Biochemist: This site on bacterial osmotically inducible protein C mixes lysines and an arginine with methionines and a tyrosine. How does a binder cover the greasy surfaces while satisfying the charges among them? We start from a 91-residue minibinder.

Target: MKVNYETNYMDGMAFEMTLDGHHRLIMDADDQVGGLDRGPRPKQLLISALTGCTGMDVVSILKKMKVEFSGFTIFAQTELTEEHPKTYSKIHLVYAFTGEGLEASMAKIEKAVILSQERYCGVSALLDKVVEVSFEIKLN

Starting binder: RYASLSPRARRALAPLSPRRAEAGLDQVEALVDVDYSEEEMFEAFRFLFLYFYRFHGGDESRPSEEGVDAAAEALAEEYRRLKRERRRRRQ

Structural biologist: The structures and outcomes here all come from computation, with nothing measured in a laboratory. The binder's second and third helices and their connecting loop meet the target around D57, K64, K66 and Y120. Each variant is compared with the baseline, the best design so far, and edited positions are always the binder's.

Biochemist: What comes of V to F at position 34 with E to F at position 60?

Structural biologist: The pair is computed to be strongly unfavorable. Both are loop residues: V34 rests against target M65 and K66, and E60 against target M1 and V3. The rings may be too bulky, but the variant has no reliable placement to confirm that.

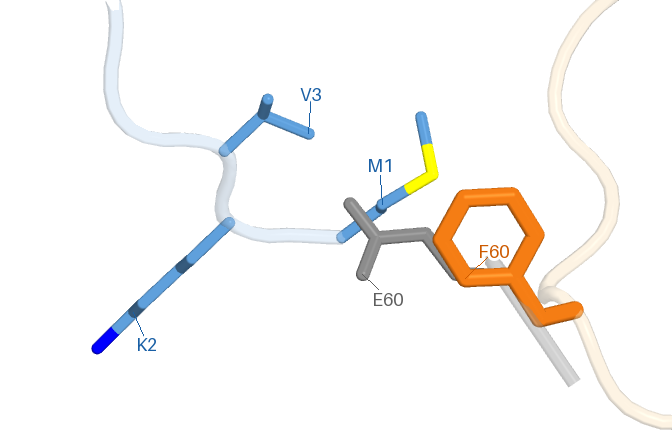
E to F at position 60, with the old side chain gray, the new one orange, and target M1, K2 and V3 blue. In every panel, a dashed line is a polar contact in that particular model; only those that persist from model to model count as bonds in the text.

Biochemist: And E to I at position 60 alone?

Structural biologist: That is computed to be unfavorable, and the binder's position becomes uncertain. Although target M1 and V3 are nonpolar, a branched hydrocarbon apparently cannot stand in for glutamate beside them.

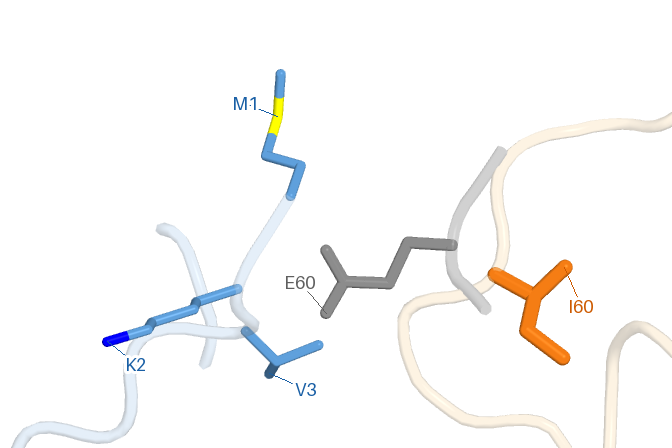
E to I at position 60, overlaid on the baseline pose near target M1, K2 and V3.

Biochemist: Suppose we combine E to R at position 40, F to W at 47, F to Y at 55 and E to D at 60?

Structural biologist: Together they are computed to be very unfavorable. In the baseline's third helix, E40 forms a salt bridge with target K66, F47 lies on target S60 and K64, and F55 touches target M56. Arginine could repel that K66, but without a dependable pose or separate edits, blame stays unassigned.

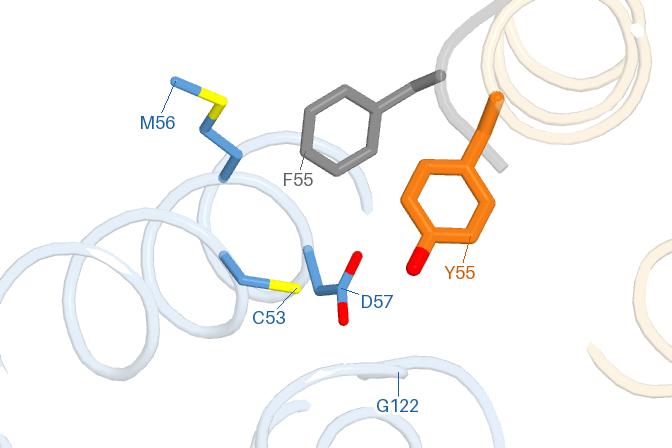
F to Y at position 55, overlaid on the baseline pose near target C53, M56 and D57.

Biochemist: What about A to Y at position 30, A to E at 44, F to E at 47 and F to L at 52?

Structural biologist: This set is computed to be markedly unfavorable. Beforehand, binder A30 touches target K111, A44 and F47 meet target K64, and F52 meets target Y120. The new contacts are unresolved, though enlarging two alanines might crowd the interface.

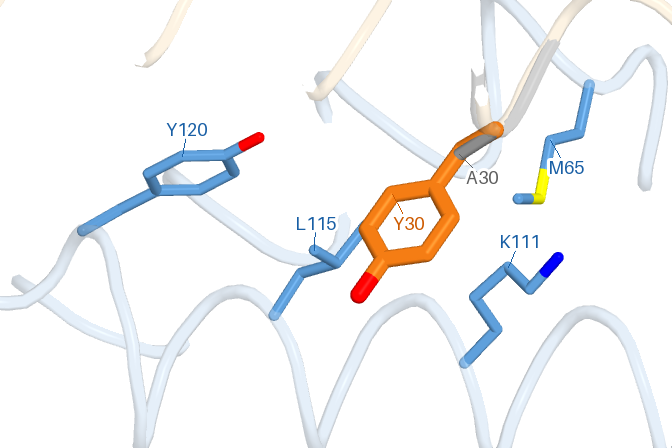
A to Y at position 30, superposed on the baseline near target M65, K111 and L115.

Biochemist: How do Y to F at position 51 and H to N at position 56 fare?

Structural biologist: They are computed to be strongly unfavorable. Binder Y51 and H56 both hydrogen-bond to target D57 and to the target backbone. Phenylalanine lacks the hydroxyl and asparagine has less reach, so that network plausibly suffers, although no trustworthy pose emerges.

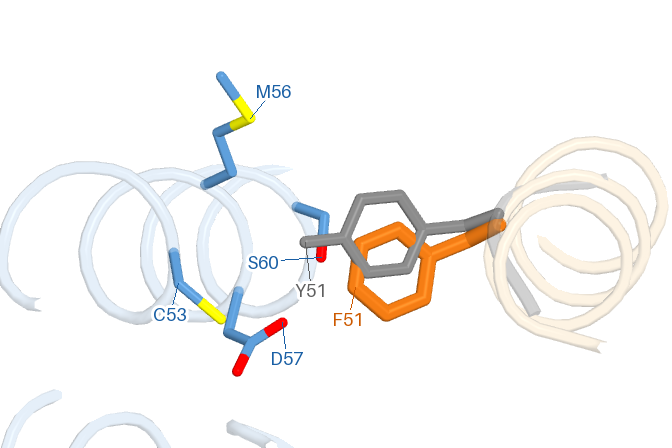
Y to F at position 51, superposed on the baseline near target M56, D57 and S60.

Biochemist: Take L to F at position 31 with Y to E at position 36.

Structural biologist: The result is computed to be highly unfavorable, with the binder's placement unclear. Originally L31, in the second helix, nestles against target K64 and M65, while Y36 hydrogen-bonds to the backbone of that K64 and leans on target K66. Glutamate cannot reproduce tyrosine's ring or hydroxyl, which may contribute.

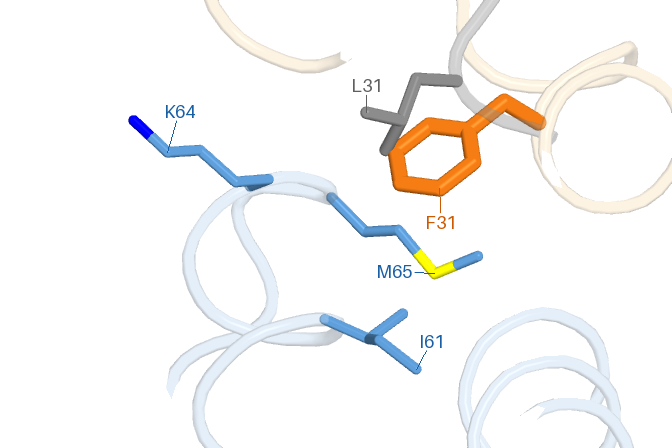
L to F at position 31, with target I61, K64 and M65.

Biochemist: What does M to R at position 41 do?

Structural biologist: It is computed to be unfavorable. Neither residue steadily touches the target, so the effect looks indirect. Binder Q27 loses its hydrogen bond and packing with target K64, and F47 leaves target S60. New contacts, from L48 to target S60 and from F52 to target D57 and I61, apparently don't compensate.

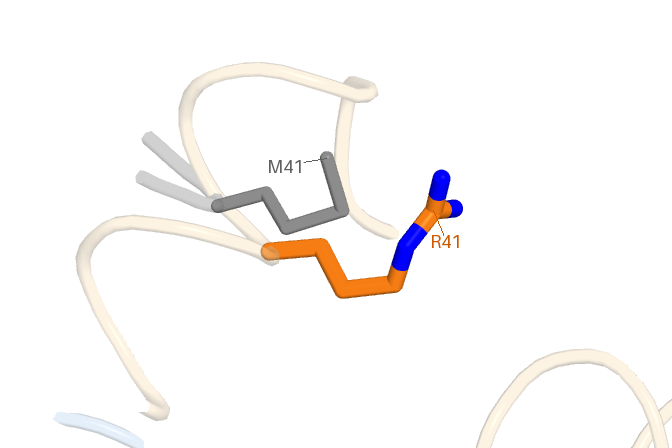
M to R at position 41, with no target residue near enough to draw.

Biochemist: And A to F at position 23?

Structural biologist: By itself, that edit is computed to be strongly unfavorable. Binder A23, in the second helix, sits against target Y120 and makes a backbone hydrogen bond to it. So close an approach probably leaves no room for a ring, and the variant cannot be placed with confidence.

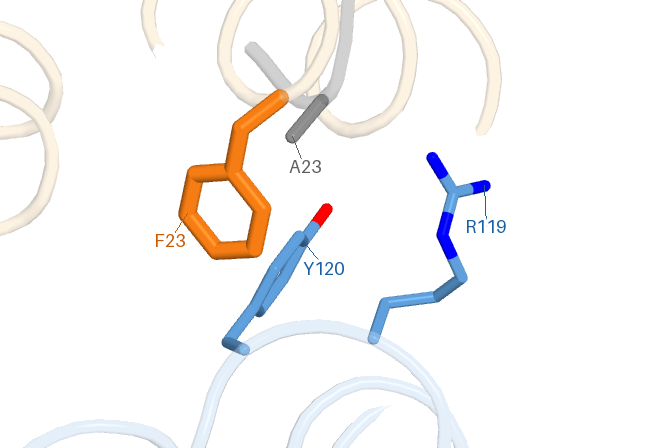
A to F at position 23, overlaid on the baseline pose beside target R119 and Y120.

Biochemist: How about A to R at position 30 plus E to M at position 60?

Structural biologist: This is computed to be very unfavorable. A long cation replaces the alanine beside target K111, inviting crowding or repulsion. That remains a guess, since the pose is uncertain and the residue facing target M1 changes too.

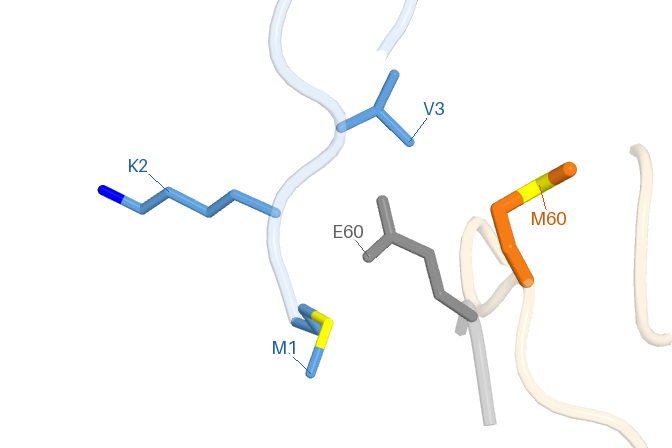
E to M at position 60, superposed on the baseline near target M1, K2 and V3.

Biochemist: What follows from Y to I at position 36 and Y to M at position 51?

Structural biologist: The combination is computed to be heavily unfavorable. These tyrosines hydrogen-bond around target K64 and D57 respectively, and neither replacement has a hydroxyl. No clear pose results, but I suspect that nonpolar bulk is insufficient here.

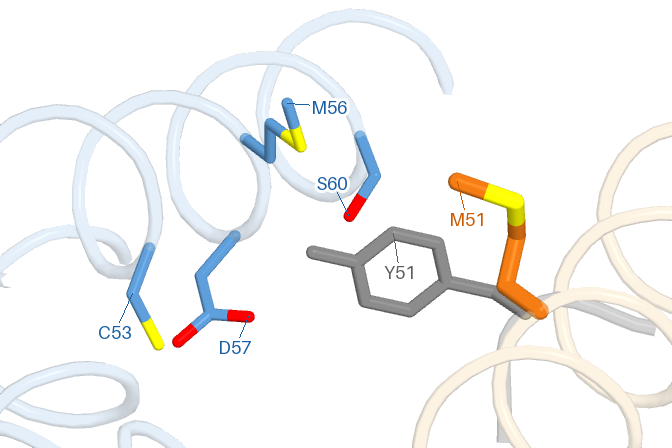
Y to M at position 51, overlaid on the baseline pose near target M56, D57 and S60.

Biochemist: And L to F at position 31, now with E to G at position 60?

Structural biologist: It is computed to be unfavorable, so the starting design remains the baseline. Phenylalanine may fit target K64 and M65 less well than leucine, and glycine offers target M1 no side chain. The pose is too uncertain to distinguish these explanations.

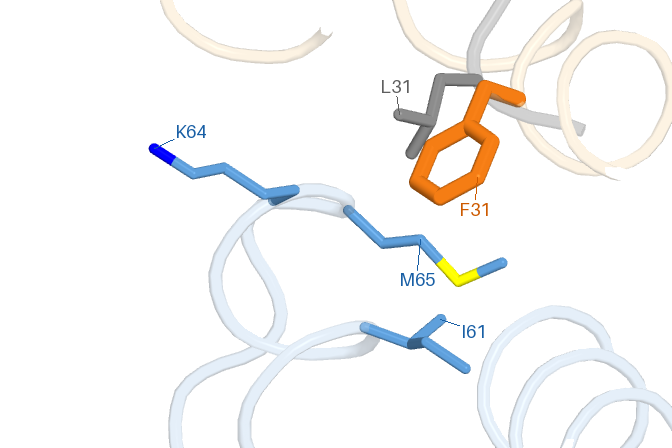
L to F at position 31, beside target I61, K64 and M65.

Biochemist: Consider F to Y at position 55 with R to A at position 86.

Structural biologist: That pair is computed to be favorable, and both edits enter the baseline. Binder Y55 touches target M56 as phenylalanine does, position 86 in the fourth helix has no steady target contact either way, and binder E60 slips off target M1. These contacts don't explain the gain, and neither edit can claim it alone.

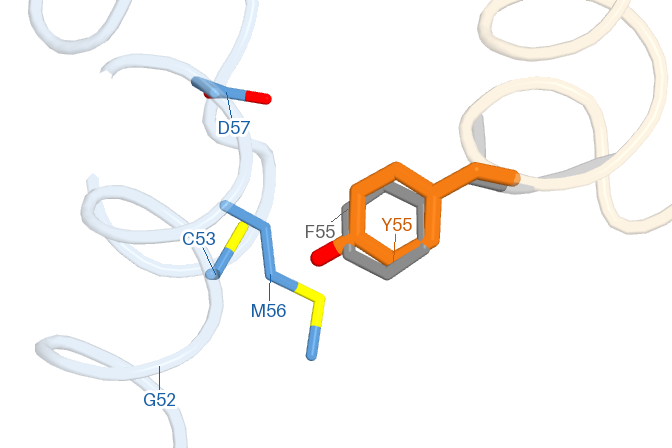
F to Y at position 55, with target C53, M56 and D57.

Biochemist: What happens with Q to E at position 27?

Structural biologist: The edit is computed to be favorable and is carried forward. The glutamine, in the second helix, already touches target K64 and Y120. Glutamate turns the hydrogen bond with K64 into a salt bridge, hydrogen-bonds to Y120, and adds packing against target I61 and L115, although binder A23 loses its backbone bond to Y120. Adding a complementary charge with almost no change in size likely explains the benefit.

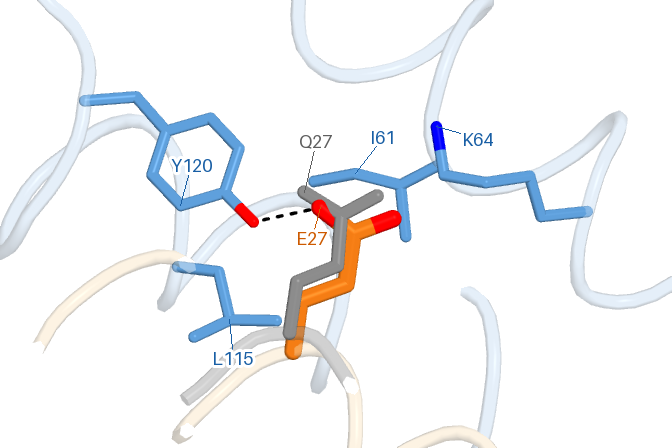
Q to E at position 27, among target I61, K64, L115 and Y120.

Biochemist: From there, M to R at position 41 with Y to F at position 55?

Structural biologist: Those are computed to be unfavorable, and the baseline stands. Either ring touches target M56, and position 41 still makes no steady contact, so the contacts offer little explanation. Arginine is the likelier culprit, given its earlier result alone.

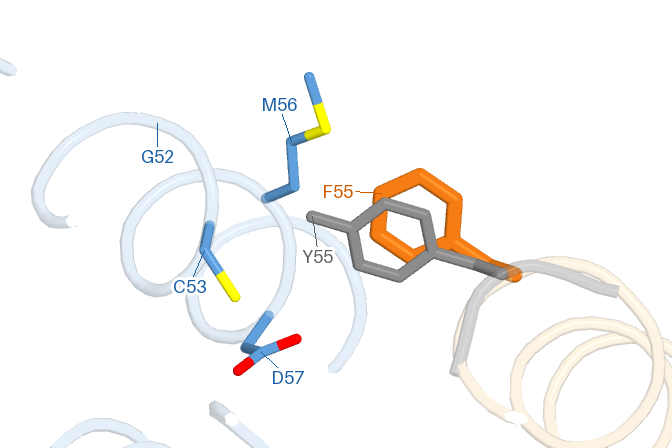
Y to F at position 55, with target C53, M56 and D57.

Biochemist: What about F to E at position 47, F to Q at 52, Y to F at 55 and L to F at 75?

Structural biologist: As a group they are computed to be favorable, and all join the baseline. Position 47 trades packing on target S60 and K64 for a salt bridge with target K63. Binder Q52 keeps the contact with target Y120 and adds a hydrogen bond. F55 still meets target M56, while position 75, in the fourth helix, has no steady target contact. Binder E60 also regains target M1 and escapes the like charge of target D20. Better polar pairing may be responsible, but no edit is isolated. The same glutamate at 47 appears in an earlier losing set, so a group's outcome need not apply to each member.

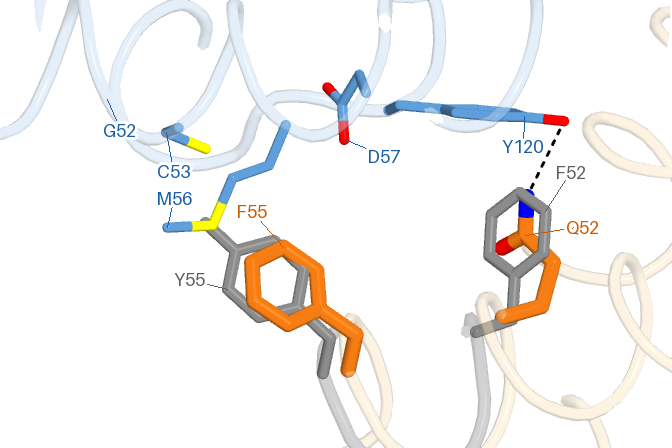
Y to F at position 55 and F to Q at position 52, with target M56, D57 and Y120.

Biochemist: And V to S at position 34 with E to G at position 60?

Structural biologist: This variant is computed to be unfavorable, so neither edit is kept. Where valine rests on target M65 and K66, serine only grazes them and target K64, and neighboring binder D35 loses its backbone hydrogen bond to K66. Glycine gives up the contact with target M1. Smaller side chains probably loosen both loops' hold, though their shares cannot be separated.

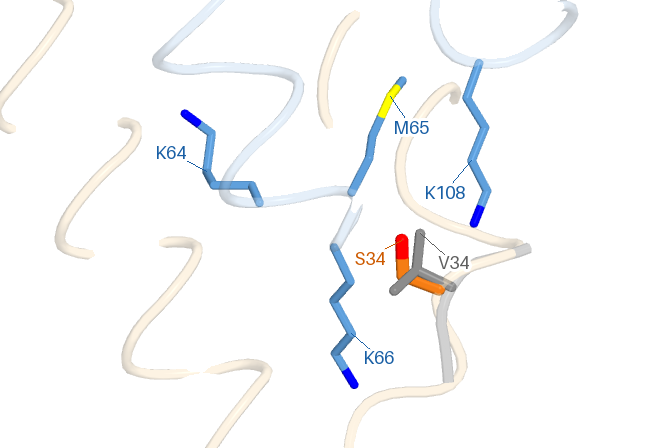
V to S at position 34, with target K64, M65 and K66.

Biochemist: Which design comes out best overall?

Structural biologist: The current baseline, which is computed to be far more favorable than the start. It carries Q to E at position 27, F to E at 47, F to Q at 52, L to F at 75 and R to A at 86, with position 55 back to phenylalanine.

Final binder: RYASLSPRARRALAPLSPRRAEAGLDEVEALVDVDYSEEEMFEAFRELFLYQYRFHGGDESRPSEEGVDAAAEAFAEEYRRLKREARRRRQ

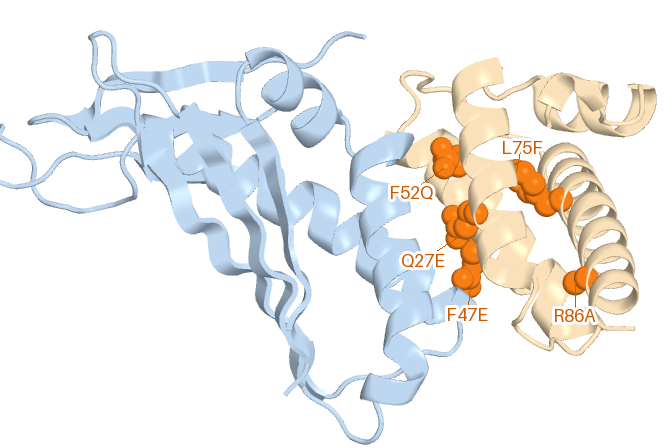
The final complex, with the target pale blue, the binder pale orange, and side chains that differ from the start as orange spheres.

Biochemist: So what does this target want from a binder?

Structural biologist: The predictions favor carboxylates facing its positive charges: binder D26, E27, E40 and E47 pair with target R119, K64, K66 and K63 respectively, with only E27 supported by a lone edit. They favor hydrogen-bonding side chains too, with binder Y36 at the target backbone, Y51 and H56 at target D57, and Q52 at target Y120. Binder L31, V34 and L48 supply nonpolar packing along target K64 to K66, and either phenylalanine or tyrosine at 55 covers target M56.

They also favor keeping binder position 23 small and, less certainly, 30 and 44. They argue against arginine at 41, isoleucine at 60 and, on evidence from combined edits only, replacing the valine at 34, removing the tyrosines at 36 and 51 or reversing the charge at 40.